# Side-chain swaps in a nanobody designed against a bacterial nitroreductase domain protein

Target, a bacterial nitroreductase domain-containing protein: MNVSDAIRLKRAIRQFKDIPLPDDVVAAILNAGRRAQSSKNTQPWHFIAIRDKVVLQSLAECGPWAGHLVGAALGVALVSEDPSQRFQILFDLGQAAAYMQLAAWELGVGTCPATIYEPDRARQVLGFPPELQLRFALSFGYPLEEDRLTTPPMKGGRRTFDEVVHWDKW

Starting nanobody (VHH): QVQLQESGGGLVQAGGSLRLSCAASGSLSGLIGMGWYRQAPGKEREFVAAITGTGRLFYADSVKGRFTISRDNAKNTVYLQMNSLKPEDTAVYYCAVSLLNSDLDLYWGQGTQVTVSS

This is the structural model for those sequences.
Amino acid sequence: MNVSDAIRLKRAIRQFKDIPLPDDVVAAILNAGRRAQSSKNTQPWHFIAIRDKVVLQSLAECGPWAGHLVGAALGVALVSEDPSQRFQILFDLGQAAAYMQLAAWELGVGTCPATIYEPDRARQVLGFPPELQLRFALSFGYPLEEDRLTTPPMKGGRRTFDEVVHWDKW
Amino acid sequence: QVQLQESGGGLVQAGGSLRLSCAASGSLSGLIGMGWYRQAPGKEREFVAAITGTGRLFYADSVKGRFTISRDNAKNTVYLQMNSLKPEDTAVYYCAVSLLNSDLDLYWGQGTQVTVSS
């Protein structure tokens, strides 16, 4: 699959088969995130890769919309210094997350971001140090075929090119 | 297909109370997460409160101790009891429902205006 096809075809997948990801697939996904560019090459990320179902279930309880982590074969928590201290951290984490998601899609692995609403609870679950923060995680797994077909019709899609692209000025 | 009907908004003096409700109908399956967001003029829509399908409660720090979320599973209805209202709570309040346990595909209600006068 080429990059243009991956970008065009990739969408959030929230329901997964109960099948583990092979070790080399997990490594490819994590390595894609590790290779992302960052401000001043600071590489602010730490990835907690989670395959334990009990840990995934506990992490899913750290946000009202993180339930797709329960059925995932792999969760990845993107831990960093607190982004409120340096806004570039969120941008850098976003690039790492996008690289992992595209690499997963090329391998036939579905993925969805999860927002962590209770980071102190997530710290108790995952054990990362008190000076670090977690705001986002990713779920990964082989998609249920019906999940791709059962996405309800709703207002969405992408705004038009002309709505979002501004030439030279606003 | 999911439809959301909000009610309970209005004008209230600071220190007062309102109760919002949101009934969900349509193609609902399994236990769904339900919640509330709000949007003040010129600001982004922000999280207020949510209750998961398993009954776990979440609140924004700005409303903890003043707002209480609850649900009636038989009616697929979520409630937001808003006490000790402040002018800063003035916003359009939106009901939100997730069928796929994700905040990327939230269904939104039309919104109900809450105005808190000093």

In the starting model, the target's P64 and W65 lay against the nanobody's framework and CDR loops. CDR2 also reached the target's helical E61 and R121 and the loop residue E118, while CDR3 met target R14. Residues are numbered sequentially along each chain, not by an antibody scheme.

All structures and outcomes were computed, and none was tested by experiment. Each mutant was made from, and compared with, the best design at that point, called the parent sequence. Swaps always refer to the nanobody.

## R56I

R56I was predicted to be neutral. In CDR2, R56 had formed a salt bridge with target E118, hydrogen-bonded to the backbone of target E61 and rested against E61 and R121. Isoleucine kept only the packing on E61. Relief from the like charge of R121 may have offset the lost polar contacts. R56 was retained.

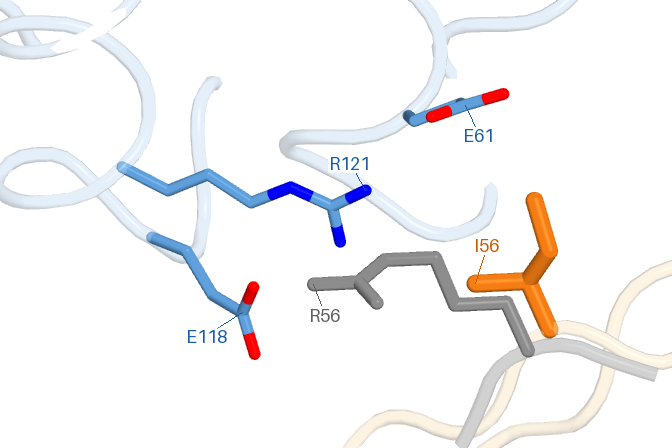
R56I near target E61, E118 and R121, with the old side chain in gray, the new one in orange and target residues in blue. Each close-up shows one of several predicted models, with close polar atoms joined by dashes; the description keeps to bonds found in a majority of the models.

## T52N

Predicted affinity was higher with T52N. The CDR2 threonine had only packed against target P64, whereas asparagine kept that contact and hydrogen-bonded to target E61. The nanobody's T54 also gained a bond to E61. The longer amide probably helped by bringing a donor within reach of the carboxylate. This mutant became the parent sequence.

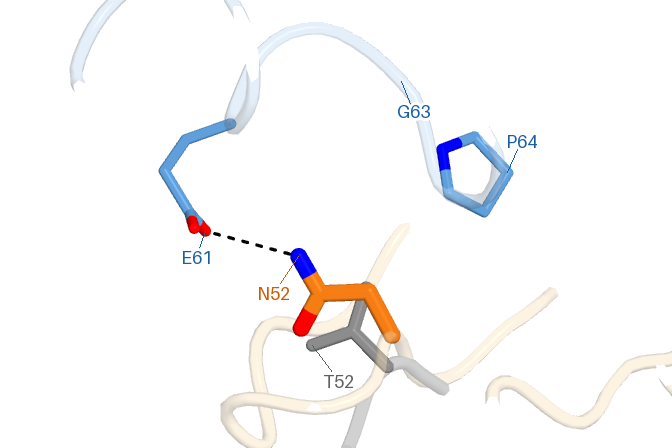
T52N beside target E61, G63 and P64.

## N52D

N52D scored below the parent sequence and was dropped. Aspartate still lay against target P64, but neither it nor nanobody T54 bonded to target E61, and nanobody R56 lost its contacts with E118 and R121. The two side chains are nearly the same shape, so the likely cause was exchanging a donor for a negative charge next to a glutamate.

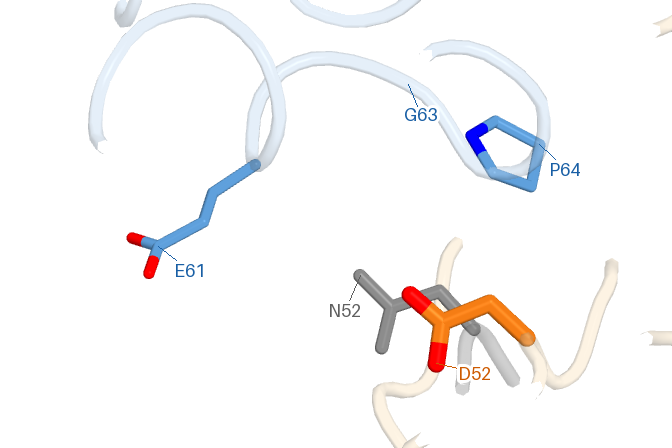
N52D with target E61, G63 and P64.

## S98I/D105Y

The CDR3 pair S98I/D105Y left predicted affinity about the same and was not kept. Isoleucine packed on target W65 as serine had, while tyrosine gave up the salt bridge from D105 to target R14. The pose shifted, and nanobody N101 left target G67, but L100 reached target H68 and D103 paired with target R11. These gains may have balanced the losses.

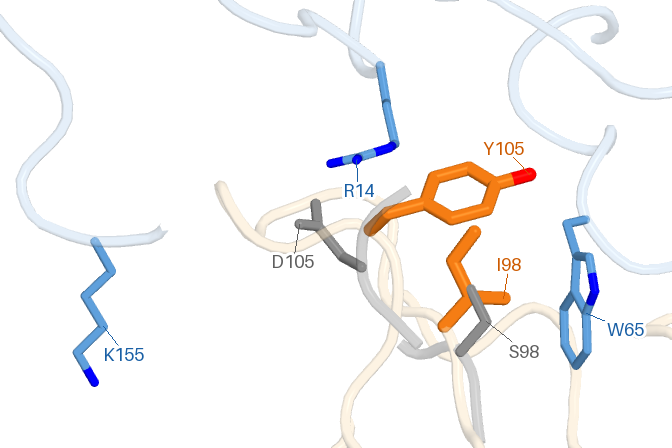
S98I and D105Y with target R14, W65 and K155.

## S98A/N101P

S98A/N101P was also predicted to be neutral. Alanine preserved the contact with target W65. N101 had packed on target G67 and shared a backbone hydrogen bond with it, whereas proline only grazed target Q15 and R148. In the shifted pose, nanobody L100 settled against Q15 and H68, possibly compensating. The parent sequence was unchanged.

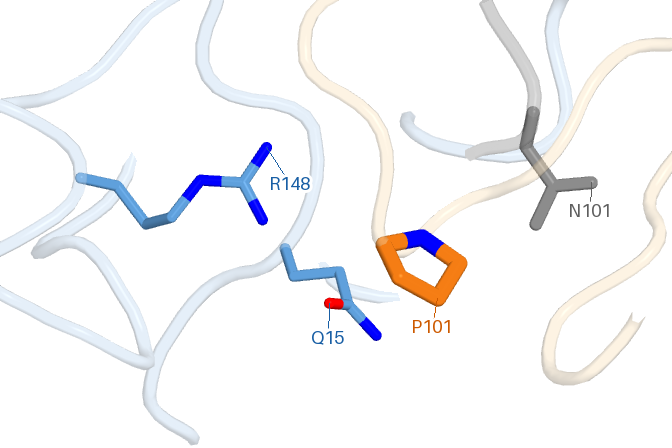
N101P near target Q15 and R148, with the old nanobody laid onto the new pose.

## S102D/L104D

S102D/L104D scored far above the parent sequence and replaced it. In CDR3, S102 had hydrogen-bonded to target R14 and L104 had packed on target P113. After a shift in pose, both aspartates bonded to R14 through their backbones. Nanobody I32 gained target W65 and L100 gained Q15 and H68, while N101 left G67.

Added negative charge plausibly suited this arginine-rich part of the target, although neither aspartate formed a salt bridge in this model. The effects of the two swaps could not be separated.

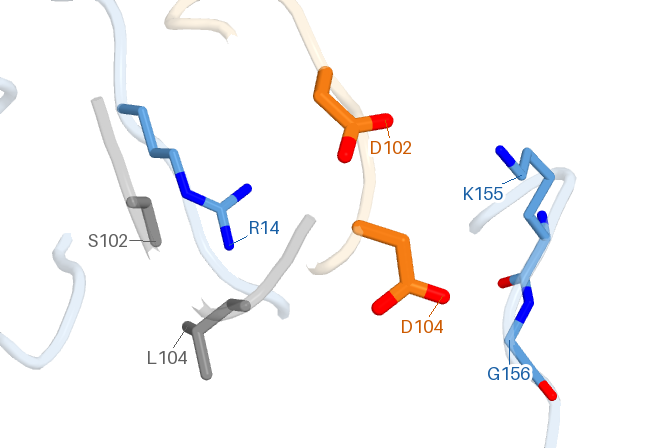
S102D and L104D near target R14, K155 and G156, with the old nanobody laid onto the new pose.

## A50Y

A50Y was predicted to be strongly deleterious and was discarded. The CDR2 alanine had sat against target P64 and W65, in the middle of the interface. With tyrosine, the complex could not be modelled with confidence, so its contacts were unknown. Most likely a space that fitted a methyl group had no room for an aromatic ring.

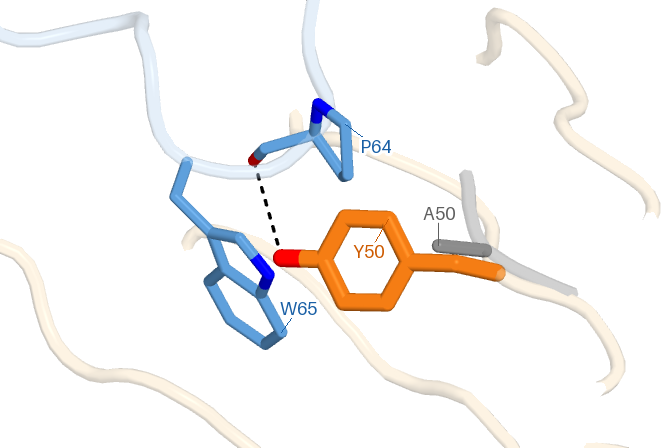
A50Y at target P64 and W65.

## L106F

L106F made no appreciable difference to predicted affinity. Leucine and phenylalanine both packed on target W65 from CDR3, suggesting that either hydrophobic shape could cover this part of the indole. New contacts from nanobody D104 to target R11 and from D105 to the backbone of target G156 brought no evident benefit, and L106 stayed.

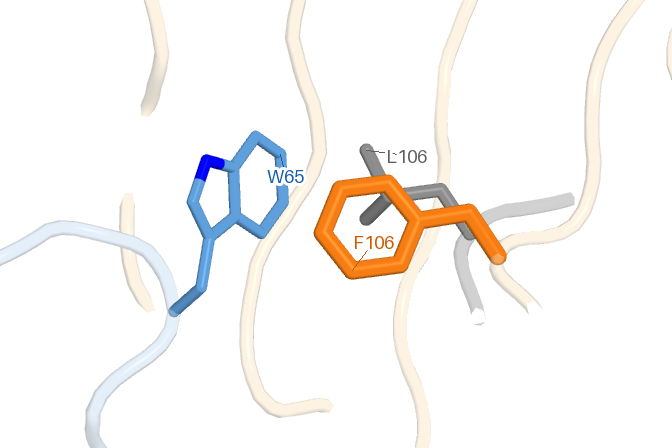
L106F against target W65.

## R56E/D102Q

Predicted affinity was much lower for R56E/D102Q, which was set aside. E56 traded the arginine's salt bridge with target E118 for one with R121, but put a negative charge near target E61. Nanobody N52 and T54 both lost their bonds to E61. Q102 kept the backbone bond to target R14 and added one to R148. Disruption around E61 was the more apparent explanation, though neither swap was tried alone.

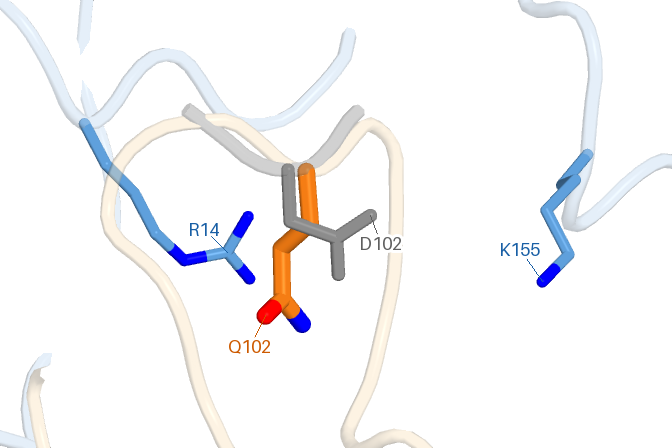
D102Q near target R14 and K155.

## L57T/D104I

L57T/D104I was predicted to be beneficial and was carried forward. Position 57 in CDR2 made only marginal contact with target E118 before and after, and isoleucine at 104 lost the backbone bond to target R14, so the swapped residues' own contacts did not explain the gain.

The improvement may have come from nearby adjustments. Nanobody D102 now packed on target I13 and bonded to the backbone of R14, and I32 reached target G67, although N52 left P64 and L100 left Q15.

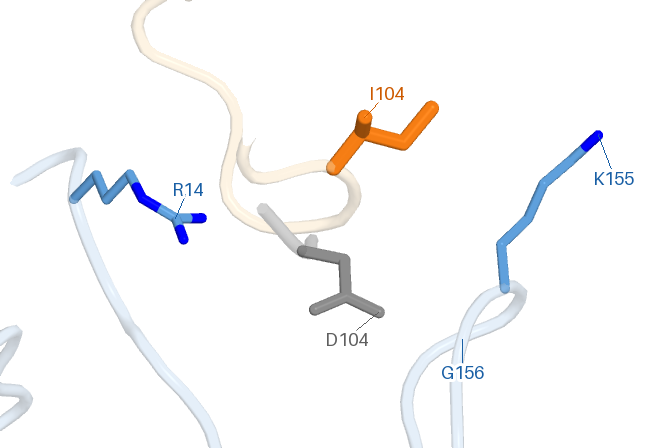
D104I near target R14, K155 and G156.

## N101P

On its own, N101P scored far below the parent sequence and was rejected. The backbone of N101 now hydrogen-bonded to target R14, while proline made only glancing contact with Q15 and R148. Nanobody D102 lost its hold on I13 and the R14 backbone, and framework F47 came off target P64.

Proline had been tolerated earlier, alongside S98A. Its rigid ring and missing backbone NH perhaps became costly only once CDR3 had rearranged along R14.

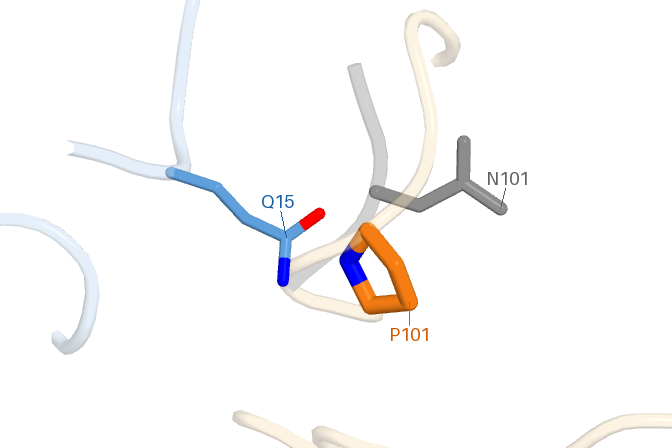
N101P beside target Q15.

## A50P/A96Q

A50P/A96Q was predicted to be highly deleterious and was not adopted. A50 had nestled against target P64 and W65, and A96, at the base of CDR3, had just brushed W65. The mutant gave no reliable model of the complex. Proline may have distorted the strand at position 50, or glutamine may have crowded the space near W65.

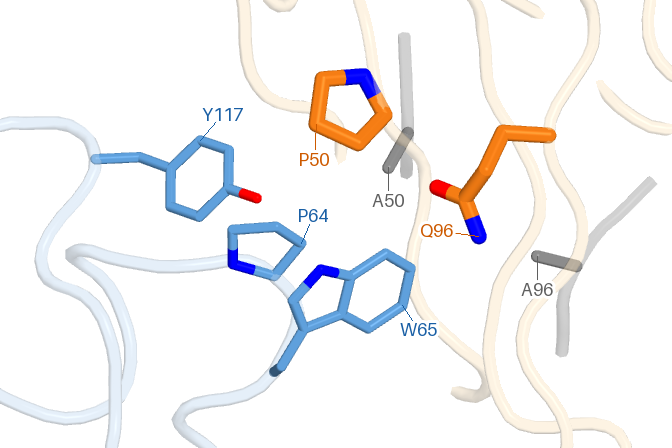
A50P and A96Q with target P64, W65 and Y117.

## D102N/L106F

D102N/L106F scored level with the parent sequence, which was retained. By this stage D102 packed on target I13 and Q15, bonded to the backbones of R14 and Q15, and formed a salt bridge with R148. Asparagine made only a backbone bond to R148, and F106 again covered target W65.

The salt bridge therefore appeared dispensable. Removing a like charge near target E145, or regaining the contacts of nanobody N52 with P64 and L100 with Q15, may have made up for it.

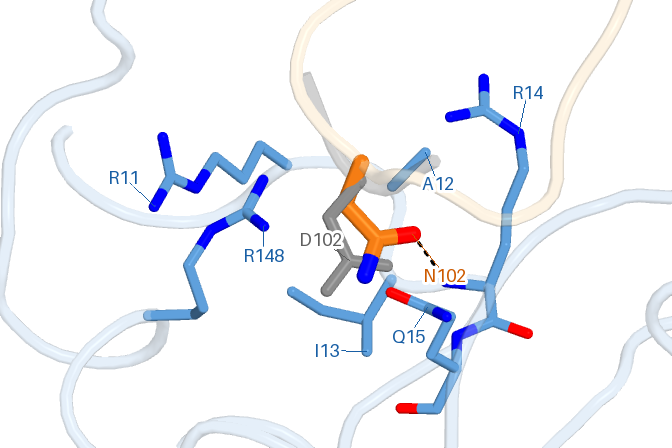
D102N among target R11, A12, I13, R14, Q15 and R148.

## F58V/L100Y

Predicted affinity fell sharply with F58V/L100Y, and neither swap was kept. The ring of F58 in CDR2 had spanned target E61 through P64 as well as E118, and L100 in CDR3 had lain against target R14 and H68. No dependable pose emerged. Valine was probably too small to cover the same surface, but a poor fit of tyrosine could also have contributed.

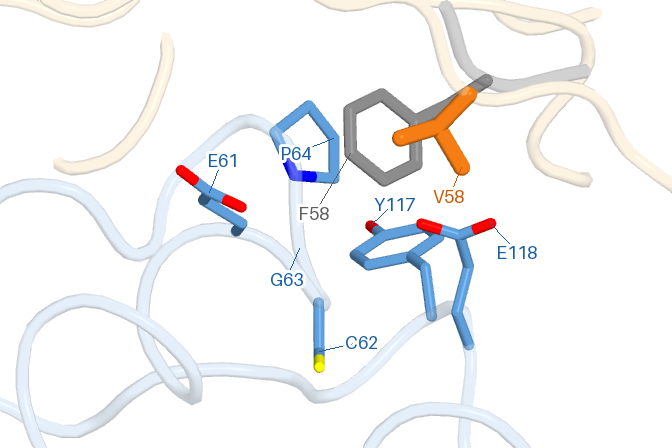
F58V at target E61, C62, G63, P64, Y117 and E118.

## T54L/F58G

T54L/F58G likewise scored far below the parent sequence and was discarded. Leucine removed the hydroxyl with which T54 could bond to target E61, and glycine removed the ring that had covered target E61 through P64. The nanobody could not be placed with confidence, and either CDR2 loss might have been responsible.

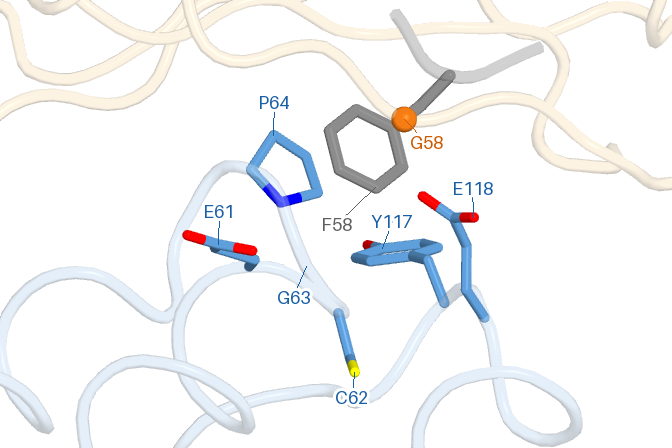
F58G at target E61, C62, G63, P64, Y117 and E118.

## N52L/S98G

N52L/S98G had a much lower predicted affinity and was dropped. Leucine packed on target P64 but could not replace the hydrogen bond from N52 to target E61, and nanobody T54 lost its bond too. Glycine at 98 scarcely reached target W65, and framework Y37 stopped packing there. Both regions seemed to loosen, which a new salt bridge from nanobody D102 to target K155 did not offset.

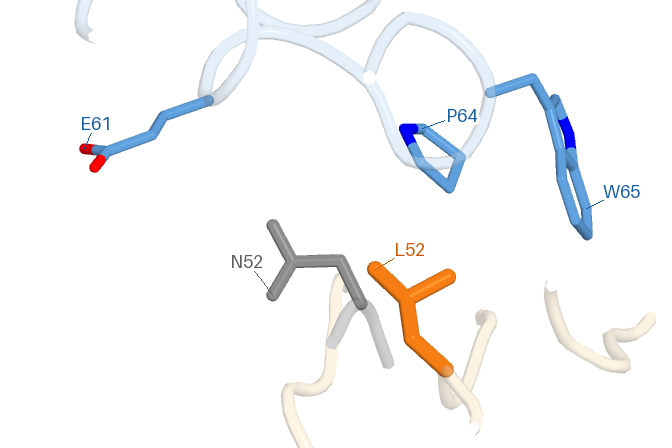
N52L with target E61, P64 and W65.

## R56Y/D103E

R56Y/D103E was predicted to be deleterious and was not carried forward. In CDR3, glutamate preserved the salt bridges of D103 with target R11 and R148 and added a bond to the backbone of M154. Y56 packed on target E118 and R121 but lacked the arginine's polar contacts, and nanobody N52 and T54 lost their bonds to target E61. Since isoleucine had been tolerated at 56, this wider disturbance seemed a likelier cause than the loss of arginine itself.

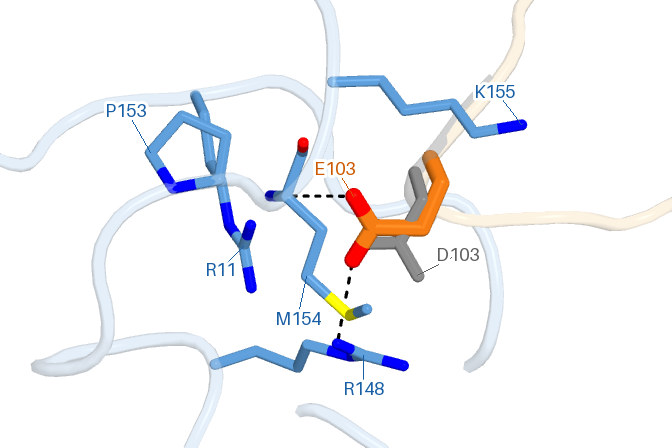
D103E among target R11, R148, P153, M154 and K155.

## F58R/D102W

F58R/D102W scored far below the parent sequence and yielded no trustworthy pose. Arginine replaced the flat ring over target G63 and P64 with a flexible, charged chain. Tryptophan introduced considerable bulk where D102 had fitted against target I13, R14 and Q15. Either could have disrupted the interface, and the mutant was rejected.

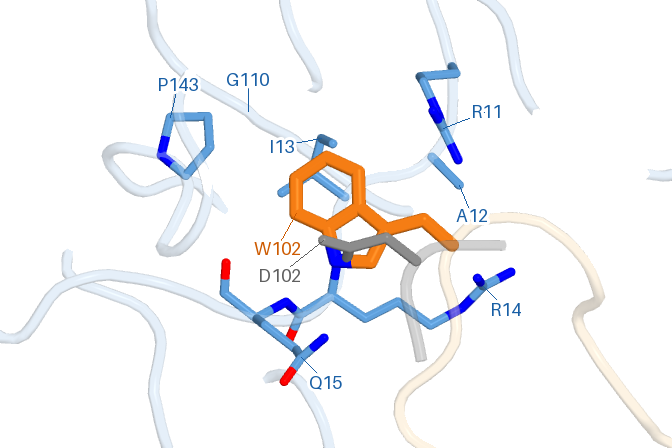
D102W near target R11, A12, I13, R14 and Q15, with the mutant laid onto the earlier design's pose.

## Final design and preferences of the target

The best design carried T52N/L57T/S102D/L104I. It scored far above the starting nanobody, and its interface was predicted with confidence.

Final nanobody: QVQLQESGGGLVQAGGSLRLSCAASGSLSGLIGMGWYRQAPGKEREFVAAINGTGRTFYADSVKGRFTISRDNAKNTVYLQMNSLKPEDTAVYYCAVSLLNDDIDLYWGQGTQVTVSS

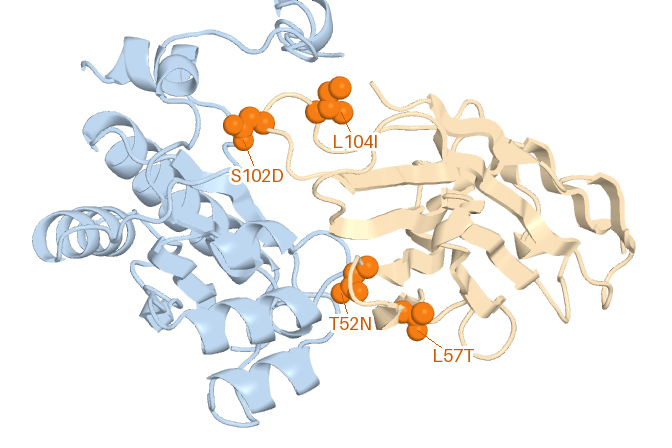
The whole final complex, with the target in pale blue, the nanobody in pale orange and side chains that differ from the start as orange spheres.

The predictions favored close packing around target P64 and W65, supplied by nanobody I32, Y37, F47, A50, F58, S98 and L106. Position 50 did best as a small alanine, and every mutant lacking the F58 ring scored far lower, though each carried a second swap. Position 106 accepted leucine or phenylalanine, and 98 accepted serine, alanine or isoleucine in paired swaps.

At target E61, the models favored neutral hydrogen-bond donors, namely N52 and T54. Every mutant seen to lose their bonds was predicted to be deleterious, while neighboring position 56 could be arginine or isoleucine.

Along target R11 to Q15 and R148, the favored CDR3 was acidic and engaged R14 partly through its backbone. D102, D103 and D105 formed salt bridges there, but not every charge was needed: asparagine served at 102, and the best design had isoleucine at 104.

The predictions argued against bulk at position 50, negative charge at 52 and proline at 101 in the rearranged CDR3. With less certainty, because the swaps were paired, they also disfavored proline at 50, leucine at 52, glutamate or tyrosine at 56, removal of the ring at 58 and tryptophan at 102.